Target, an OmpA-like domain-containing protein from Alphaproteobacteria: MDRRAIVDIIAERLEQILPCYSLGSRARWSDKCNSGLAVIEALQIEGHTDADGSAFNNMVLSTARANSTFAAMTDREPGLIDHLNFRNQPVISVAGYGEMRPVAPNDSPEDKATNRRMDLRIIMYVPRQTEEIERIREKLSAGLSGEQP

Starting minibinder, 66 residues: DITYEESIKLHKSLLDELKDIQDSAPGYKIRVEFYPTEDDDFPPTPEIYIIIYPPDDEEEEEEEEE

Computed backbone of the complex, before any changes:
Amino acid sequence: MDRRAIVDIIAERLEQILPCYSLGSRARWSDKCNSGLAVIEALQIEGHTDADGSAFNNMVLSTARANSTFAAMTDREPGLIDHLNFRNQPVISVAGYGEMRPVAPNDSPEDKATNRRMDLRIIMYVPRQTEEIERIREKLSAGLSGEQP
Amino acid sequence: DITYEESIKLHKSLLDELKDIQDSAPGYKIRVEFYPTEDDDFPPTPEIYIIIYPPDDEEEEEEEEE
Repeated sequence: MDRRAIVDIIAERLEQILPCYSLGSRARWSDKCNSGLAVIEALQIEGHTDADGSAFNNMVLSTARANSTFAAMTDREPGLIDHLNFRNQPVISVAGYGEMRPVAPNDSPEDKATNRRMDLRIIMYVPRQTEEIERIREKLSAGLSGEQP
Repeated sequence: DITYEESIKLHKSLLDELKDIQDSAPGYKIRVEFYPTEDDDFPPTPEIYIIIYPPDDEEEEEEEEE
């Protein structure tokens, strides 16, 4: 079992993908890679547990697992913290949910293993006005994250 | 406002690239799911999940004191 290897693979691929869909100093948008002008608002590393043990301890454990995943990913790809959303904030963050968001019943070892998971939740920015679309294109083209020189 | 189908088109390249991650780690359960912006049971903004279901680790907390 090589959990670190899967985290490394994900970190490497995300660092290859995010520059076309985010802002900041590492942005590398082009019409070829992102003609739809999609912009990532947030990338949240979510830790989840099964229902064994106390809810408080599971909250602590899930948060610690999310922190460890964040540390491993940024150790592999330090640039992950430099990708910014439309509001000039790093997209990456962590959250623990303890046992409160199960995806399977907690009745068998298999169900519990399924609930002991890590989600990478990517939330997209959606413009509400046509004029925002031009602003998004301008920011993506310039590689700026809402800064004015 | 964009439609459900427009949202899918706008995010297709990102979705395709993220789904390639599933092939990069074939020994693990990785699922990529897209939740468009339509109402009903969907979130108000598009979300993409990379869900990692690692095999049960037999990482033992060493509690075998004699």

The site centers on an exposed target strand, R117 to M124. The binder's second strand and the adjoining P46 pair with it through backbone hydrogen bonds, while the binder's helix lies against target R13, I17 and Y21. All structures here are computed, as is every verdict on whether an edit helps or hurts binding. Edits are always to the binder, and the baseline is the best design so far.

## Round 1: positions 1 and 25

The pair D1H and A25L is predicted to be beneficial. In a loop after the helix, A25 contacts target I6, whereas the longer leucine reaches target I9, plausibly covering more hydrophobic surface. The terminal H1 makes no lasting contact. Both edits enter the baseline.

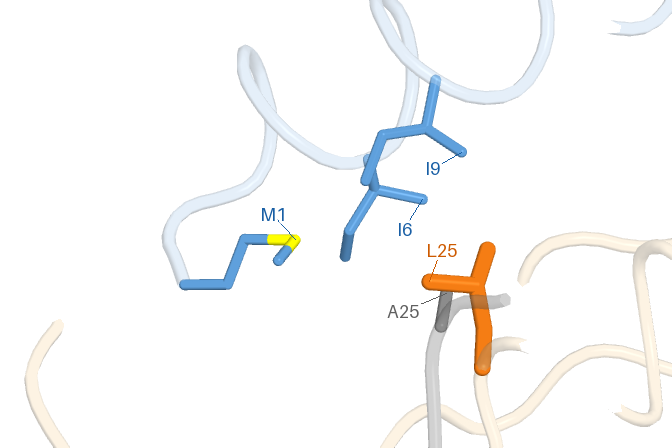
A25L beside target M1, I6 and I9, with the old side chain gray, the new one orange and target residues blue. Each close-up shows one of several predicted models, with close polar atoms joined by dashes; the text follows the consensus of the predictions, so the two can differ.

## Round 2: positions 46 and 56

The calculation disfavors the loop edits P46I and D56N. Isoleucine keeps proline's backbone bond to target M124 and its packing against M124 and V126, while neither residue at 56 engages the target. These contacts leave the decline unexplained, though proline's rigidity may matter. The baseline stands.

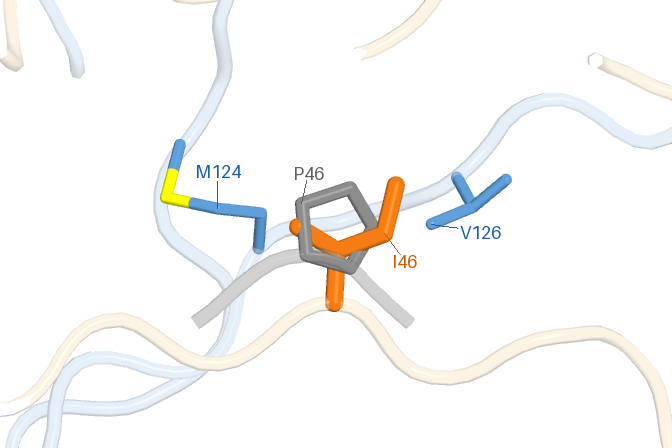
P46I with target M124 and V126.

## Round 3: positions 18 and 59

L18M with E59Y scores below the baseline and is dropped. On the helix, L18 contacts target I122; methionine adds target L14 and I17, and Y59 grazes target R116. Methionine's flexibility may offset its reach, so extra contacts need not mean a better design.

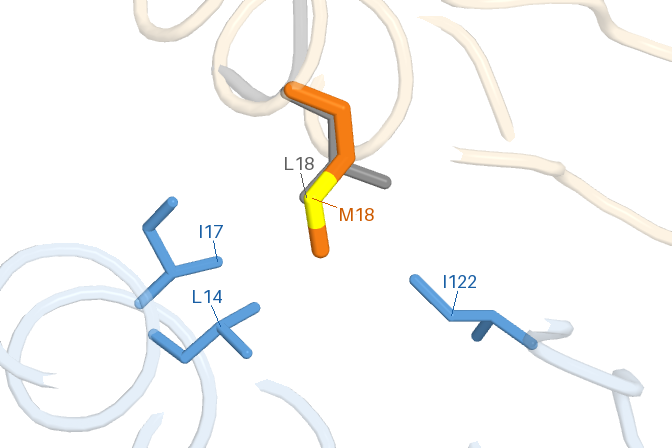
L18M with target L14, I17 and I122.

## Round 4: positions 48 and 55

Together, I48L and P55Y are expected to reduce affinity sharply. Strand position 48 keeps its backbone bond to target I122, but leucine suits strands less well than β-branched isoleucine. In the following loop, P55 only brushes target R3, whereas tyrosine lies against R3, R65, R117 and M118 and bonds to R116's backbone. Despite those gains, neither edit is kept.

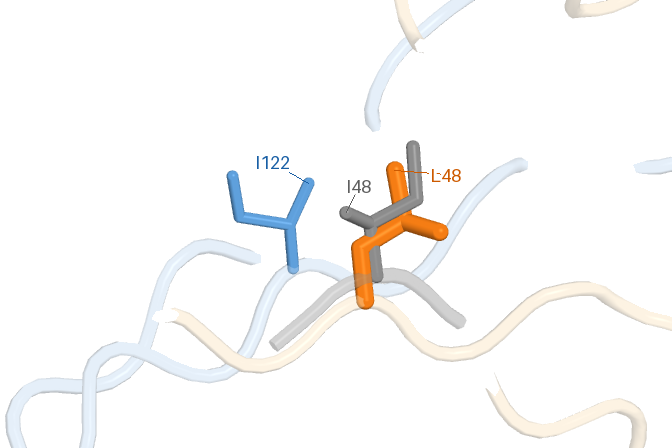
I48L beside target I122.

## Round 5: positions 28 and 48

Y28Q combined with I48L is predicted to be deleterious. The loop glutamine retains contact with target I6 but loses tyrosine's packing and hydrogen bond with target M1. L48 now packs against target I122 as well as bonding to it. Either edit could be responsible, and the baseline is unchanged.

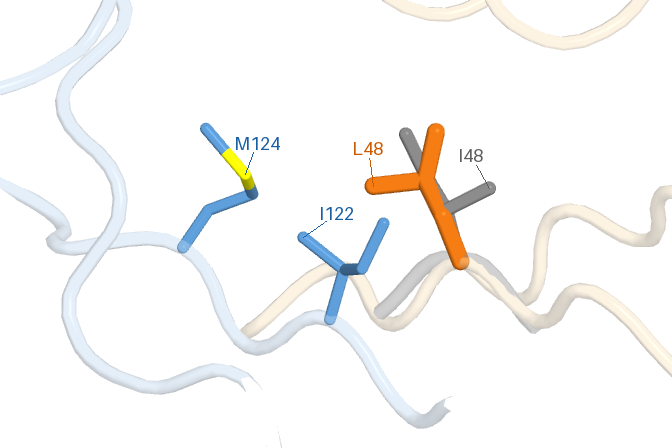
I48L with target I122 and M124.

## Round 6: positions 46 and 47

P46F and E47D are disfavored by the calculation and discarded. Phenylalanine holds target M124 but lets go of V126. At the start of the strand, aspartate preserves glutamate's salt bridge to target R121 but loses I123, suggesting that length matters alongside charge.

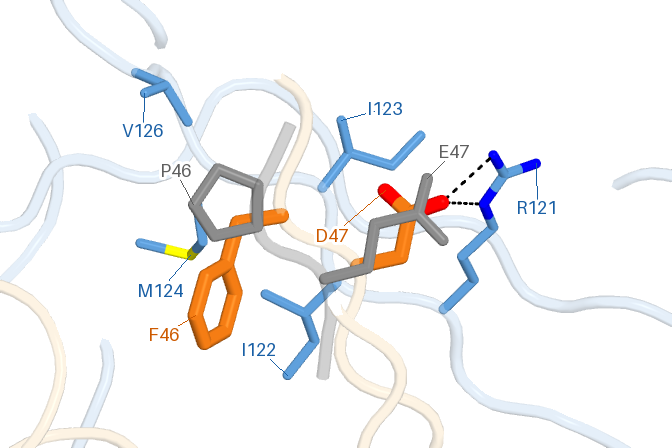
P46F and E47D with target R121 to M124 and V126.

## Round 7: positions 18 and 47

With L18Y and E47Q, the design scores far below the baseline. The pose shifts, and the bulky tyrosine trades target I122 for I10 and R13. Glutamine still touches target I123, but an uncharged hydrogen bond replaces the salt bridge to R121. Crowding and lost charge may both contribute; the pair is set aside.

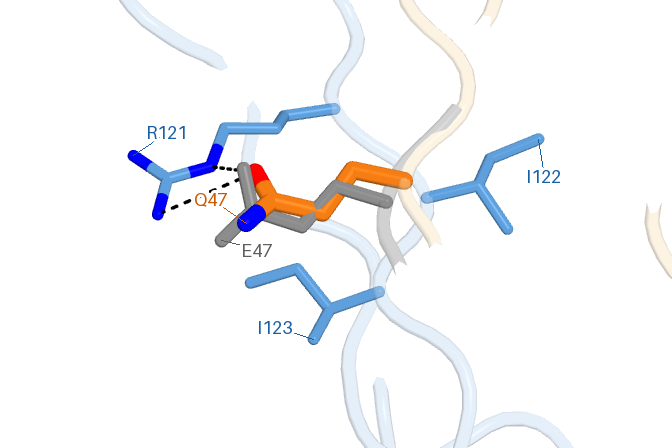
E47Q with target R121, I122 and I123.

## Round 8: positions 10 and 55

L10M plus P55Y is expected to enhance affinity. Helix position 10 moves from target G36 to A38 and P127. Where proline hardly reaches the target, Y55 nestles against R3, V7, R117 and M118 and hydrogen-bonds to T69 and R116's backbone. Both edits are carried forward. Since P55Y also appears in round 4, suspicion for that decline falls on I48L.

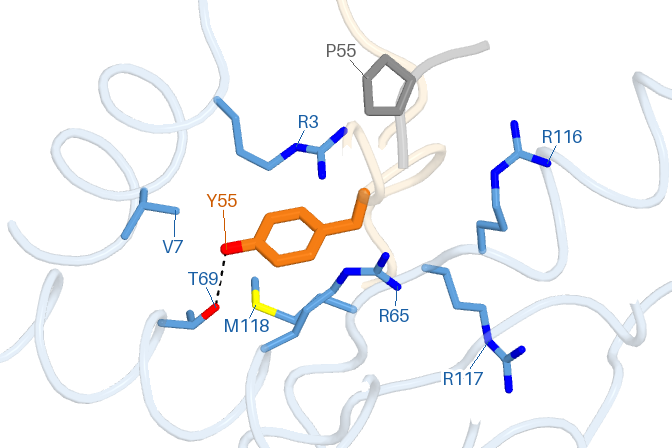
P55Y with target R3, V7, T69 and R116 to M118, the old binder superposed on the new pose.

## Round 9: positions 14 and 47

L14V and E47L score below the new baseline. On the helix, valine retains leucine's contacts with target Y21 and M124. The clearer loss is at 47, where leucine cannot form the salt bridge to target R121 and only skims I122 and I123. Neither edit stays.

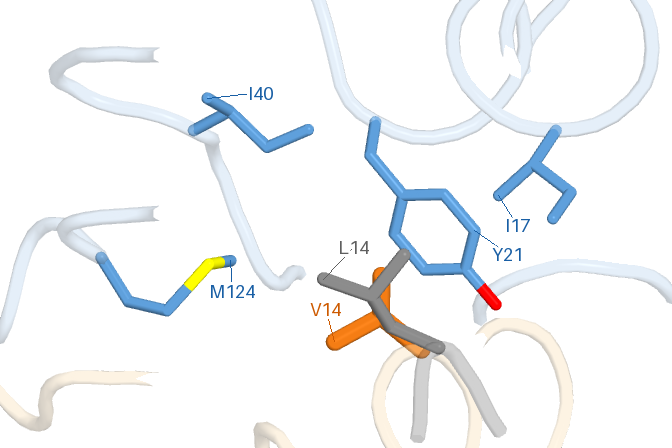
L14V with target I17, Y21, I40 and M124.

## Round 10: positions 14 and 28

L14F with Y28F is predicted to be strongly deleterious. F14 adds target I17 and I122 to leucine's contacts, but neighboring binder S13 loses its bond to target C33, perhaps because the ring displaces the helix. Lacking tyrosine's hydroxyl, F28 leaves target M1 for I10. The baseline remains.

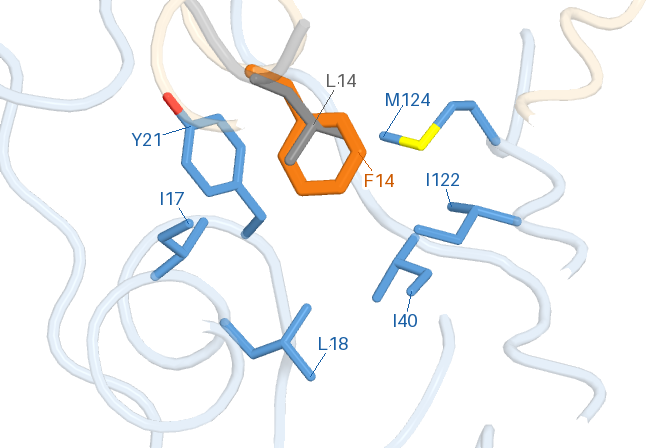
L14F with target I17, Y21, I122 and M124.

## Round 11: positions 54 and 55

The calculation disfavors P54R and Y55H, so both are dropped. Position 54 gives up target A113 for a glancing contact with M1, and histidine keeps none of Y55's interactions. An added positive charge may be unwelcome near the target's cluster of arginines.

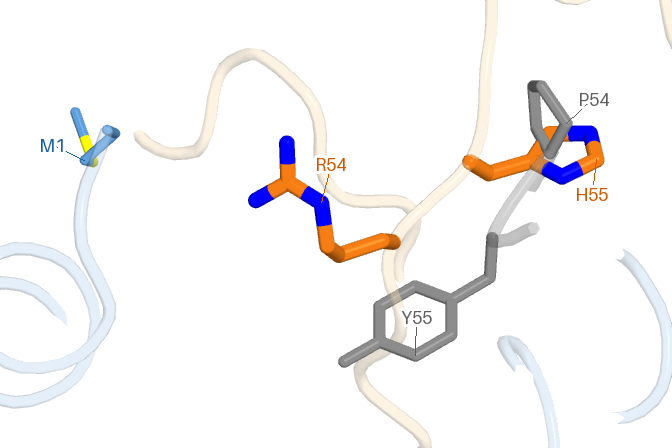
P54R and Y55H with target M1, the old binder superposed on the new pose.

## Round 12: positions 50 and 53

I50R and Y53T are expected to reduce affinity greatly. I50 packs against and backbone-bonds to target L120, and Y53 rests on target T114 and R117. Neither replacement holds a contact, and the pose shifts. A charge in this hydrophobic seam probably disrupts strand pairing. The baseline is retained.

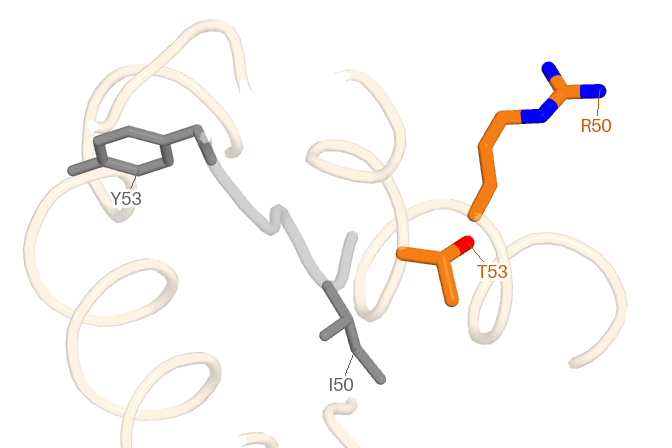
I50R and Y53T, the old binder superposed on the new pose, with no target residue near enough to draw.

## Round 13: positions 11 and 54

H11N together with P54L is favored by the calculation. On the helix, asparagine only grazes target A38 and M124, where histidine packs against M124. L54 leaves proline's spot on target A113 to contact R3, R65 and R116 to M118, largely taking over from Y55. Unlike proline, leucine has a backbone NH to donate, which may explain its bond to R116. Both edits join the baseline.

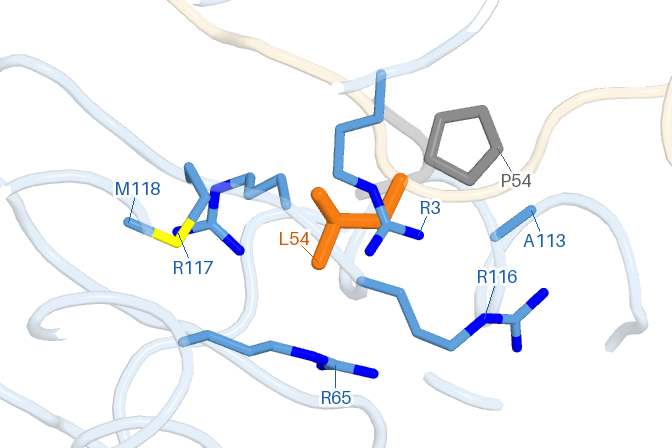
P54L with target R3, R65, A113 and R116 to M118.

## Round 14: positions 28 and 48

On this baseline, Y28Q and I48L are predicted to be deleterious. Y28 has no stable contact here, and glutamine gains target I6. L48 adds packing with target I122 and M124, yet binder K29, I30 and Y49 each lose a contact. Those losses may outweigh the gains, and the pair is dropped.

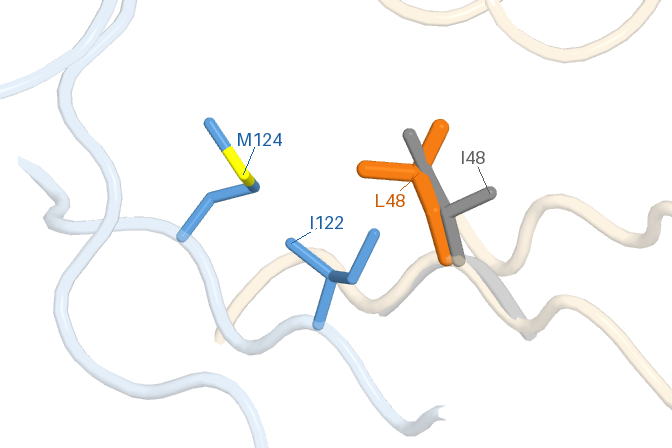
I48L beside target I122 and M124.

## Round 15: positions 13 and 44

S13Q with P44M scores below the baseline and is not adopted. The small helix serine hydrogen-bonds to target Y21 and C33's backbone; the longer glutamine bonds to K32 and S35 instead. Binder E17 also loses its salt bridge to target R13. Loop position 44 stays clear of the target throughout.

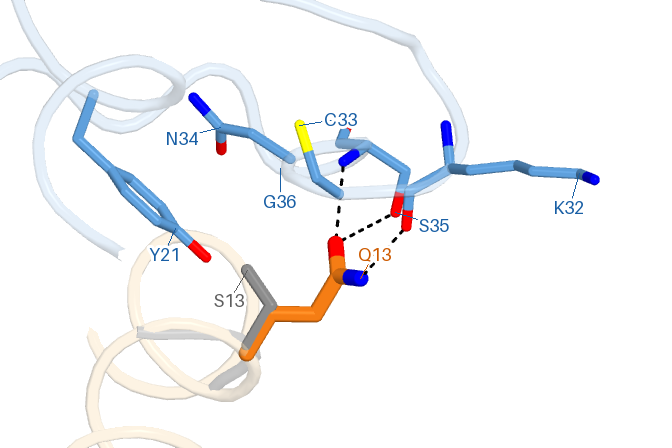
S13Q with target Y21 and K32 to G36.

## Round 16: positions 44 and 66

P44M and E66Q are expected to reduce affinity. Neither position contacts the target steadily, before or after, so the interface offers no explanation. The baseline holds.

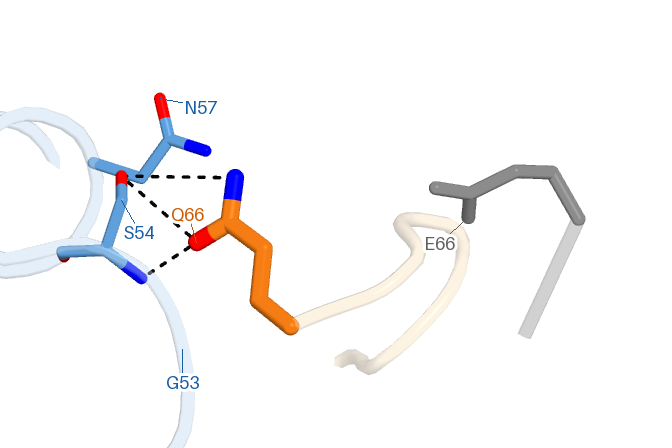
E66Q with target G53, S54 and N57, the old binder superposed on the new pose.

## What this target wants

The best design comes from round 13 and carries D1H, L10M, H11N, A25L, P54L and P55Y. It scores far above the start, with a confidently predicted interface.

Final sequence: HITYEESIKMNKSLLDELKDIQDSLPGYKIRVEFYPTEDDDFPPTPEIYIIIYLYDDEEEEEEEEE

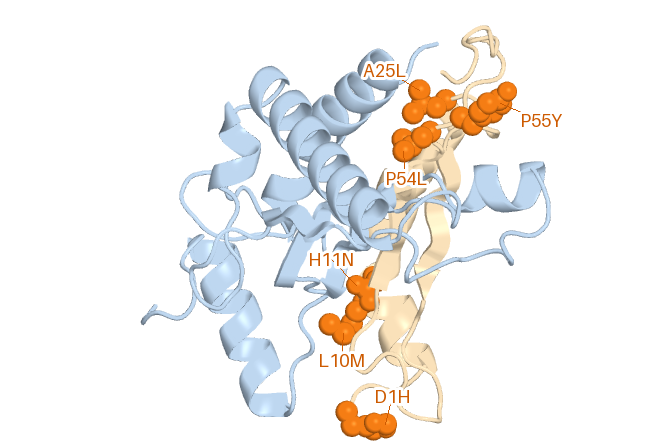
The final complex, target pale blue and binder pale orange, with side chains that differ from the start as orange spheres.

The predictions favor an intact binder strand paired with target M118, L120, I122 and M124, using isoleucines at 48, 50 and 52. Proline at 46 leads into it, and glutamate at 47 supplies both charge and reach for target R121. On the helix, they favor a small hydrogen-bonding residue at 13, leucines at 14 and 18, and an acid at 17 facing target R13.

The predicted gains come at the edges, with larger, uncharged side chains: leucine at 25 against target I9, methionine at 10 against target P127, and leucine and tyrosine at 54 and 55 around target A113 to M118.

The calculations argue against aromatic rings at 14 or 18, arginine at 50 or 54, leucine at 48, shortening or neutralizing E47, and replacing the prolines at 44 and 46. Because edits come in pairs, each single-position preference remains an inference.